# Refining a minibinder against an alpha/beta hydrolase

The starting design is a 64-residue, three-helix minibinder that lies against a mostly helical patch of an alpha/beta hydrolase fold-3 domain-containing protein from Actinomycetota. The structures and binding effects described here may be plausible, but all are computed rather than measured.

Target sequence: MPLEPRLRPILALARLNQEAPDTPMAVRRANSARVSKSLGGLGMRPGPEPSTTIDRAVPVDGGQITVRIYTPPGTGPFPLYVFLHGGGWCIGNIDERNPRCRAVAAGAQCVVASVDYRLAPENQFPTGFNDCYQAMVWLIAHAHELNIDPSKIAIGGESAGANLAAAVCLRARDENGPSICHQWLDVPATDATMSQSGYREVADGYLLDRALLEIYFDHYLPDPALRTDPSVSPLLAASHAGLPSAWIMSAEFDRLRGDAVAYADALRAAGVPVEHTRLDGHVHASFALTRLLPSSRAYEEAAIAALARAFRSAPE

Starting design: DDDDDLLAFLREAARLVVEEGGGPSPEEALDKIMDVFEEFDDDDDDEELVEMVKKAYNEFLSKQ

Predicted structure:
């Protein structure tokens, strides 16, 4: 399938703005935030306004983090969707995806909790992973005050955030933690050994190149031996049985395409219900361009509908 | 409309290239943009999109 025609000029300009390989991560993070602030509203539909949006300070090991809580109109209690932003564990923030969180809160009639987990390399694995898990536990413990139905919990995210969501599902299962009914994994990283088919099938030149992924893993992980740890590479867990039903999306022109396919296959082989969608003509992050691409809008609507169905099907 | 939204996005993206990209010449930047379109070997739709990118880039440069 050819690259989406409207992505071609976007790709052309983005290639000219790529950073040198030795650019410090603090500079990369600042640049990414500046680019997102300039382009976010031009690329993304704003989403319906929630009834409330509040920031809560949530205690975690060694500090506290912000969790932004979007409550839809209506009576409640609402299901909870825990959202984990992308950015290679090293960049990104909760402001960048306000539009997604608003769209999900309205479309699935759920409370959305966007977790501002601590970033690498200042806070290398497992800090951000622990933050995500501890934030979910905190939200459930405060469900009554937050108007959340604690029997209906889903988790998800994008890229590195999808990686964290999958890892949280494994931990919850293995530690007899909270019951999670659904996982929503957009363009997930699932195998930090960089061994899946996308690394062979997809060329560099679509922005998330092999070298950039190496930079992210090197900053995220204090020890390269951790690339096989199931909390870093959820594909490599000994068992995928008993994990939540999954919605998984892959992009055609994405080095991580094979990670998504392999994880969908592993979940299905373990008896987990999975819906996998591939966005043909897309690159890693283009699904977010809901103002620019009809296919991105259609995807968002379909994925939100799947989340809503998962909440209705969850045991009470 | 969708074309107006894309042009607005491309205009701001072009501004970011000039201010943050550390600057190939305007001619070199346009050549690299054209290399991307050549990679996809598509016919008539590419001409309109190429002109949109050139327009966005040139409009930013003229306001400096």
């Amino acid at each position: 399938m050819p690259l989406e025609p409207r992505l071609r000029p976007i790709l052309a300009l983005a290639r000219l703005n790529q950073e040198a390989p030795d650019t410090p991560m603090a500079v990369r993070r600042a640049n990414s935030a500046r680019v997102s602030k300039s382009l976010g509203g031009l690329g993304m539909r704003p989403g319906p306004e929630p009834s409330t949006t509040i920031d809560r300070a949530v205690p975690v090991d060694g500090g506290q983090i912000t969790v932004r809580i979007y409550t839809p109109p209506g009576t409640g209690p609402f299901p909870l969707y825990v959202f984990l932003h992308g950015g290679g564990w090293c960049i990104g923030n909760i402001d960048e995806r306000n539009p997604r969180c608003r769209a999900v809160a309205a479309g699935a009639q759920c409370v959305v909790a966007s977790v501002d987990y601590r970033l690498a390399p200042e806070n290398q694995f497992p800090t951000g992973f622990n933050d995500c898990y501890q934030a979910m536990v905190w939200l459930i413990a405060h469900a009554h005050e937050l108007n959340i139905d604690p029997s209906k919990i889903a988790i998800g995210g994008e890229s590195a955030g999808a990686n964290l969501a999958a890892a949280v599902c494994l931990r919850a299962r293995d530690e007899n933690g909270p019951s999670i009914c659904h996982q929503w994994l957009d363009v997930p990283a699932t195998d930090a050994t960089m061994s899946q088919s996308g690394y062979r099938e997809v060329a560099d030149g679509y922005l998330l190149d092999r070298a950039l992924l190496e930079i992210y893993f090197d900053h995220y992980l204090p020890d390269p031996a951790l690339r096989t740890d199931p909390s870093v590479s959820p594909l490599l867990a000994a068992s995928h049985a008993g994990l939540p039903s999954a919605w998984i999306m892959s992009a055609e022109f994405d080095r991580l395409r094979g990670d998504a396919v392999a994880y969908a296959d592993a979940l299905r082989a373990a008896g987990v219900p999975v819906e996998h969608t591939r966005l043909d003509g897309h690159v890693h992050a283009s699904f977010a361009l809901t103002r620019l691409l009809p296919s991105s809008r259609a995807y968002e609507e379909a994925a939100i509908a799947a989340l809503a169905r998962a909440f209705r099907s969850a045991p009470e | 409309d969708d074309d107006d939204d894309l042009l607005a996005f491309l205009r701001e993206a072009a501004r970011l290239v000039v201010e943050e990209g550390g600057g190939p010449s305007p001619e070199e930047a346009l050549d690299k943009i054209m290399d991307v379109f050549e990679e996809f070997d598509d016919d008539d739709d590419d001409e309109e999109l190429v002109e949109m990118v050139k327009k966005a880039y040139n409009e930013f440069l003229s306001k400096q």

The binder's first helix lays L6, F9, L10, A13, L16 and V17 along a hydrophobic surface that includes target I10, L13 and L39. The second helix covers target R8 through L16 with I33, V36, F37 and F40, and the third reaches target P5 and P9. Around this core, acidic binder residues pair with target R6, R8, R15, R34 and R297.

Each step modifies the running best, initially this design, and its changes carry forward only if the variant improves on it.

## 1. D2H/L16M

This pair is predicted to be neutral, so the starting design stays. H2 gives up the aspartate's backbone hydrogen bond to target R6 and salt bridge with R297. M16 keeps the leucine's contacts with target V35, S38 and L39, and its longer chain also reaches R34. A loss and a gain may cancel, or neither may matter much.

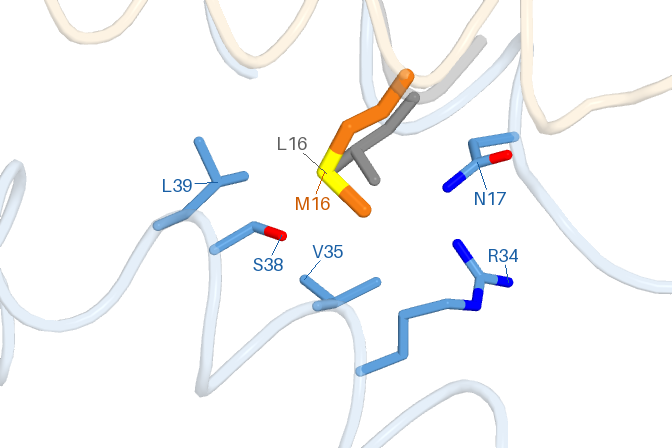
L16M beside target R34, V35, S38 and L39, with the old side chain gray, the new one orange and target residues blue. Throughout, dashed lines are the polar contacts of just the one model drawn; a bond that most other predictions lack is treated as absent in the text.

## 2. L10F/E20D/E39R

Together these changes are predicted to be deleterious. F10 touches the same target residues as leucine (P9, I10 and L13), and the shorter D20 still pairs with target R34. The visible loss is the salt bridge from E39 to target R15. Putting a positive charge near that arginine is a plausible cost, though the other changes may contribute.

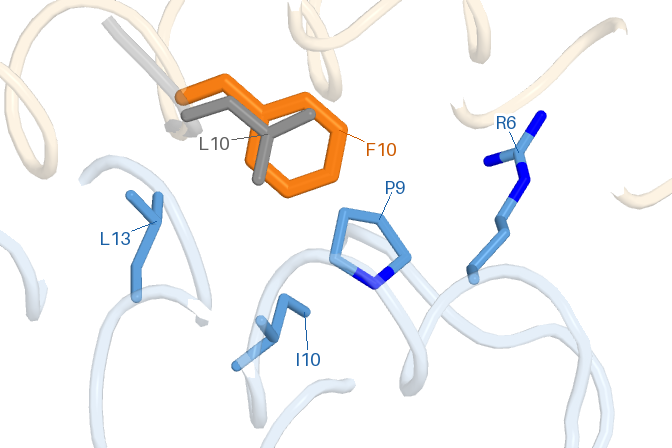
L10F with target R6, P9, I10 and L13.

## 3. L10F/E20A/I33L

The predicted effect is again deleterious. A20 cannot form a salt bridge with target R34, and F10 now misses target I10. L33 retains only target A12, where isoleucine also covered L13 and L16. Binder V17 and E39 lose their contacts with target L16 and R15, respectively, so the interface thins in several places at once.

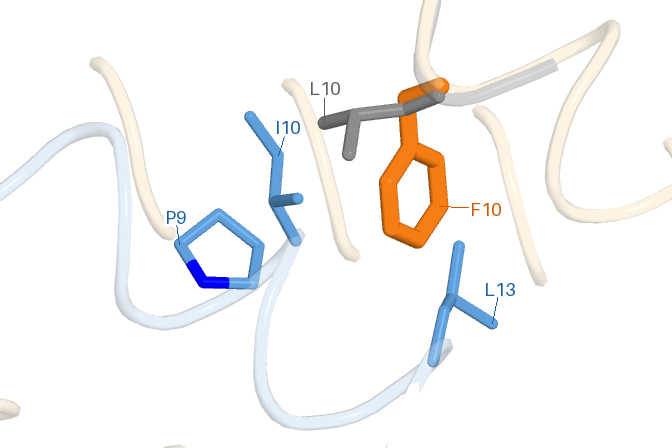
L10F against target P9, I10 and L13.

## 4. L6D/R15K/E20Y

This variant is predicted to be deleterious. D6 gains a salt bridge with target R6 but leaves I10, while binder D2 switches its salt bridge from target R297 to R6. Y20 only grazes target R34, and binder position 15 has little contact before or after. The new charge pairs apparently fail to repay the lost hydrophobic packing and salt bridges.

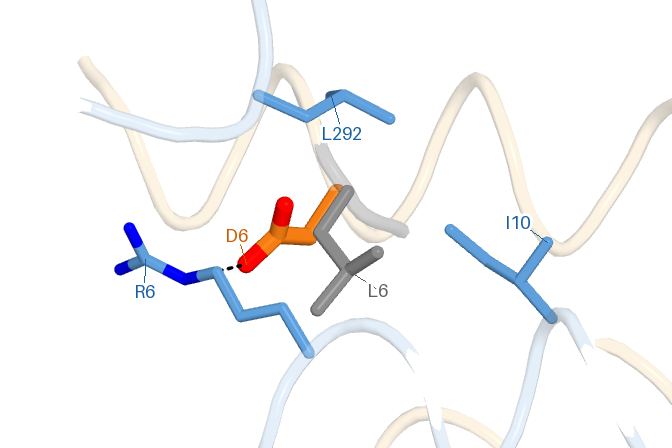
L6D near target R6, I10 and L292.

## 5. E12K/G21A/F37G

The combination is predicted to be deleterious. K12 still lies against target S38, L39 and L42, but lacks the glutamate's hydrogen bond to S38. G21A removes only a faint contact with target N17. F37G takes an aromatic ring off target R8 and P9 and puts flexible glycine in a helix, making it a likely contributor.

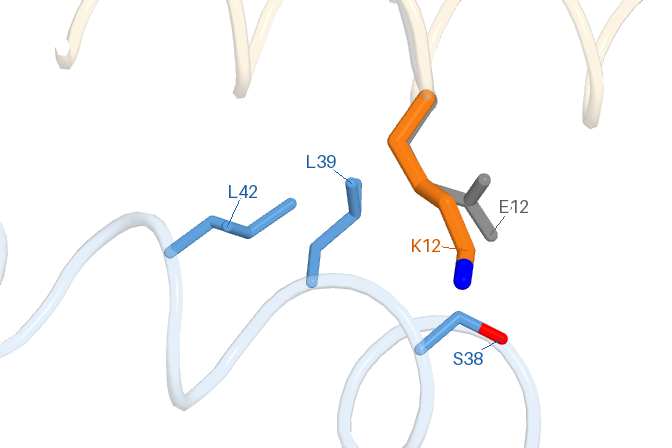
E12K alongside target S38, L39 and L42.

## 6. F9T/E12F

These two changes are predicted to be strongly deleterious. In the running best, F9 nestles among target I10, L39, L42, G43 and L292, a hydrophobic pocket that small, polar threonine would probably fill poorly. F12 also cannot supply a side-chain hydrogen bond to target S38. The variant cannot be placed reliably on the target, so this reasoning rests on the old contacts alone.

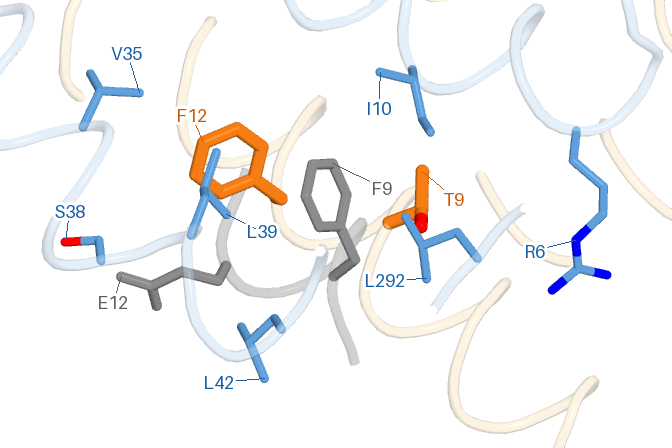
F9T/E12F laid onto the earlier design's pose, near target I10, S38, L39, L42 and L292.

## 7. L10S/L16V/E39D

Shortening these three side chains is predicted to be deleterious. D39 preserves the salt bridge with target R15, but S10 merely brushes target P9 and L13, and V16 withdraws from target L39 and only skims V35 and S38. The leucines seem to supply useful hydrophobic reach, which extra packing of binder E20 on target R34 does not replace.

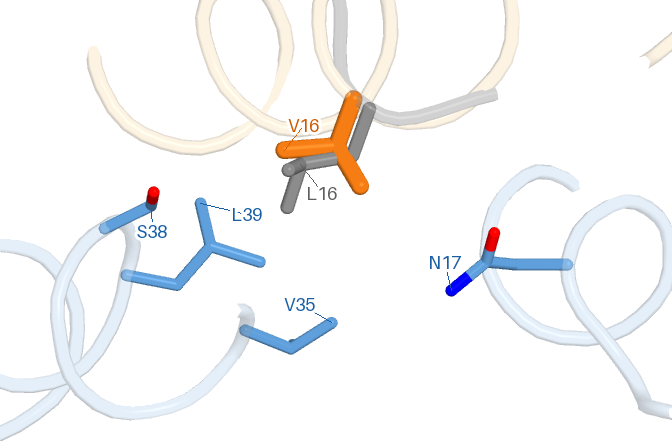
L16V with target N17, V35, S38 and L39.

## 8. V36I/F40Y/D41G

This set is predicted to be strongly beneficial, and all three changes enter the running best. Y40 keeps the ring's contacts with target L3, R8, L11 and Y206. It adds hydrogen bonds to target R15 and the backbone of G205, as its hydroxyl now allows, plus a backbone hydrogen bond to R8.

Binder G41 and F37 also gain backbone hydrogen bonds to target R8, perhaps because glycine lets the end of the helix settle around that arginine. I36 covers target A12 and R15, as valine did. The new polar network is an attractive explanation, but this step cannot apportion the credit.

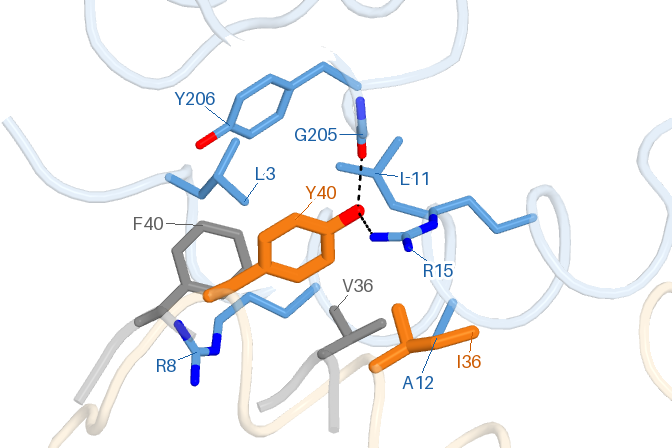
F40Y and V36I among target L3, R8, L11, A12, R15, G205 and Y206.

## 9. E20N/A29L/I36E

Against the new running best, these changes are predicted to be strongly deleterious. E36 trades packing on target A12 and R15 for a salt bridge with R15, while binder E39 loses its own bridge to that arginine. N20 hydrogen-bonds to target N17 instead of pairing with R34. L29 reaches target L13, but binder Y57 and I33 lose target L13 and L16, respectively. The new contacts appear to displace existing ones.

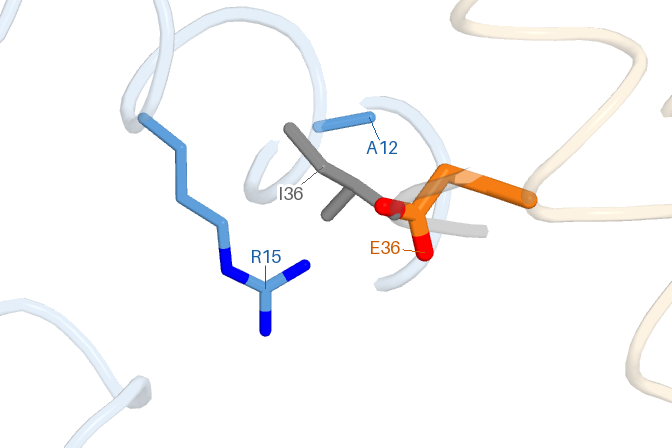
I36E next to target A12 and R15.

## 10. D2N/L10M/D46P

Here too the prediction is strongly deleterious. N2 loses the aspartate's bonds to target R6 and R297, and M10 shifts from target I10 to L13 while keeping P9. P46 drops the salt bridge with target R8, although binder D45 picks one up. Proline might also disturb the start of the third helix.

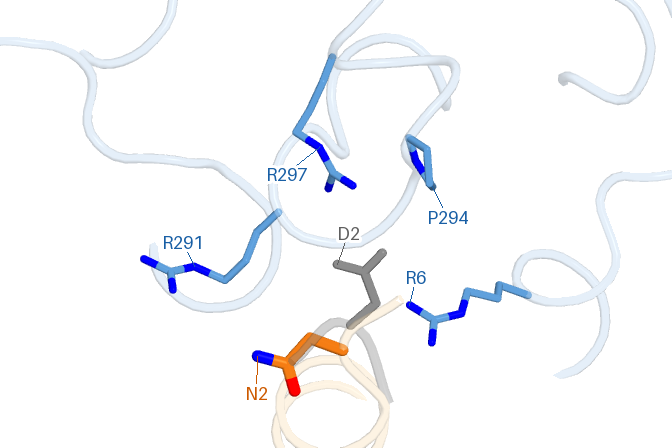
D2N near target R6, R291, P294 and R297.

## 11. E20D/Y40D

This pair is predicted to be strongly deleterious. D20 maintains the salt bridge with target R34, though with less packing. D40 loses all the tyrosine's packing and hydrogen bonds, and the links from binder F37 to target R8 and binder E39 to target R15 also vanish. Aspartate is probably too short and polar for this site, despite the nearby arginines.

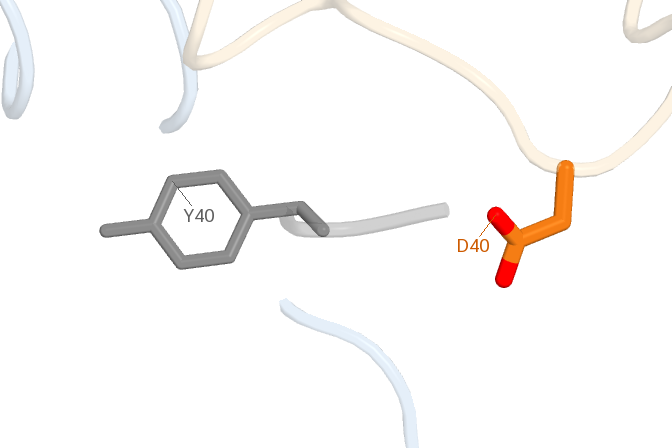
Y40D with the old binder laid onto the new pose and no target residue close enough to draw.

## 12. F9V/Y40D/G41N

The outcome is predicted to be strongly deleterious. V9 reaches only target L42 and L292, leaving I10, L39 and G43. D40 scarcely meets target R8, and N41 lacks the glycine's backbone hydrogen bond to it. With both aromatic anchors gone, a new salt bridge from binder D5 to target R291 seems small compensation.

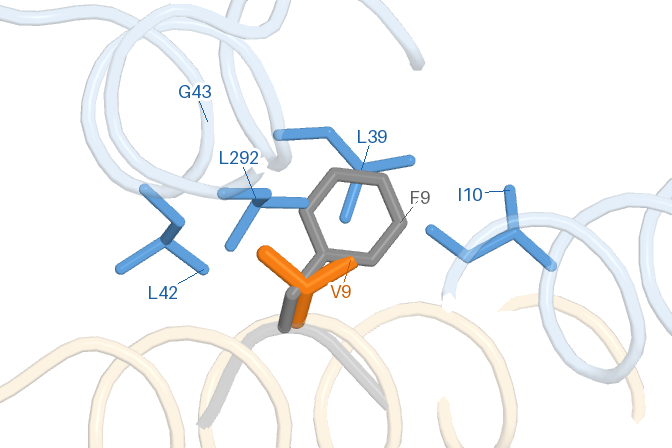
F9V among target I10, L39, L42, G43 and L292.

## 13. F9M/E20G

These changes are also predicted to be strongly deleterious. M9 retains the phenylalanine's partners except target G43, but a flexible chain may fill the pocket less well than a rigid ring. G20 abandons target R34 and could destabilize the first helix. Either change might dominate.

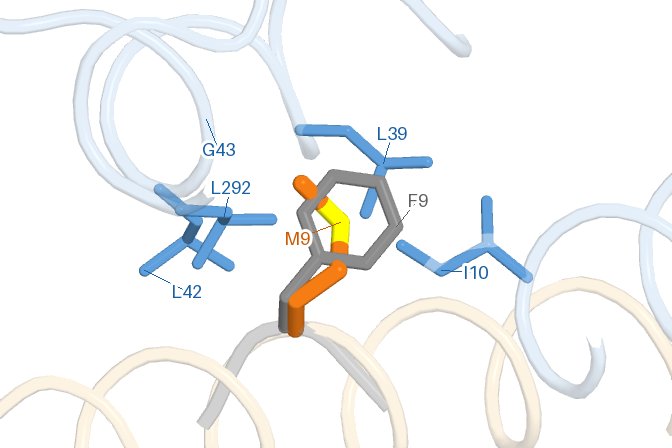
F9M among target I10, L39, L42, G43 and L292.

## 14. I36W/D43W

Adding two tryptophans is predicted to be strongly deleterious. W36 extends its contacts to target L3, R8 and L11, which binder Y40 already covers. Y40 then loses target L3, and binder F37 and E39 lose their bonds to target R8 and R15, suggesting crowding. W43 finds no lasting partner, where aspartate lightly touched target P5 and R8.

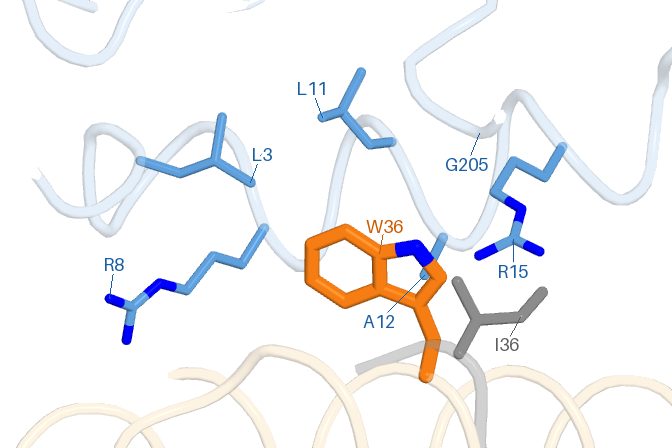
I36W with target L3, R8, L11, A12, R15 and G205.

## 15. E12T/I36V/D43Q

This step is predicted to be deleterious. T12 and V36 touch the same target residues as their predecessors. Q43 loses a marginal contact with target P5 and R8, and binder Y57 slips off target L13. These small differences do not clearly explain the result, although the return to valine hints that isoleucine's extra carbon helps.

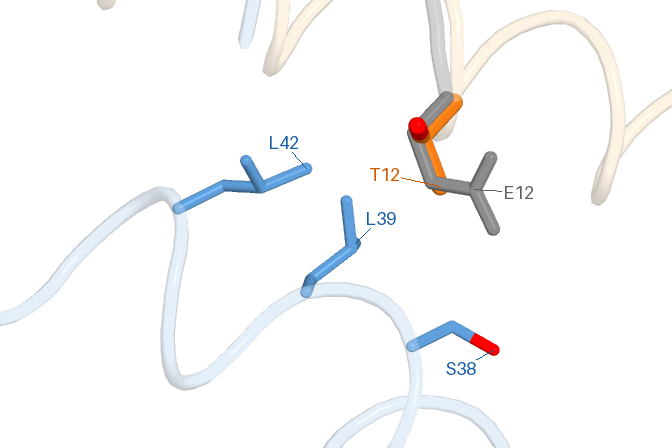
E12T beside target S38, L39 and L42.

## 16. V50I/Y57F

The pair is predicted to be beneficial, and both changes join the running best. Position 50 has no stable target contact with either side chain, and F57 rests on target L13 just as tyrosine did, so the contacts leave the gain unexplained. I50 might improve the binder's internal packing, or a ring without a hydroxyl might better suit the nonpolar surface.

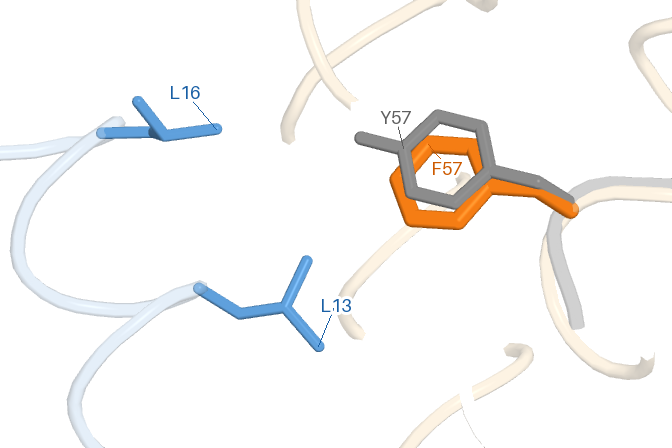
Y57F near target L13 and L16.

## What this target wants from a binder

The best design overall comes from step 16 and carries V36I/F40Y/D41G/V50I/Y57F. It is predicted to be a large improvement on the start, with a confidently modelled interface.

Final design: DDDDDLLAFLREAARLVVEEGGGPSPEEALDKIMDIFEEYGDDDDDEELIEMVKKAFNEFLSKQ

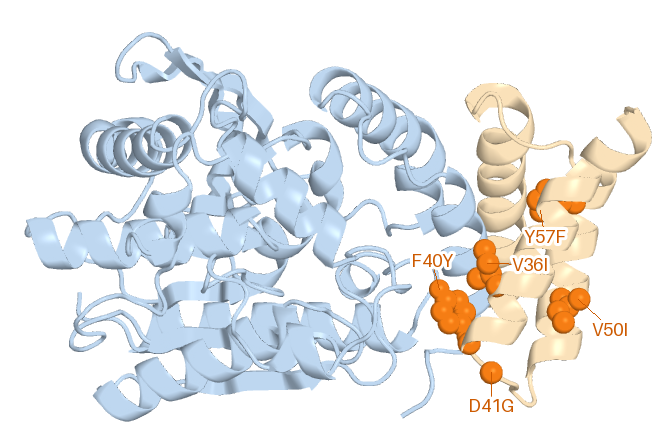
The final complex, with the target pale blue, the binder pale orange and side chains that differ from the start as orange spheres.

The predictions favor two aromatic anchors on the binder: phenylalanine at 9, in the pocket lined by target I10, L39, L42 and L292, and tyrosine at 40, which combines packing with hydrogen bonds to target R15 and G205. Beside the tyrosine, glycine at 41 accompanies backbone bonding to target R8.

Around the anchors, they favor medium-sized hydrophobic residues at binder L6, L10, I33 and I36, leucine or possibly methionine at 16, and a ring at 37. I50 and F57 are favored as a pair. At the rim, the best design keeps acids at 2, 3, 20, 39 and 46 facing the target's arginines, and glutamate at 12 against target S38.

The predictions argue against shrinking either anchor, putting polar or charged groups in the hydrophobic core, crowding Y40 with a bulky neighbor, or stripping away the rim's salt bridges. Because every step combines changes, these preferences for individual positions remain inferences.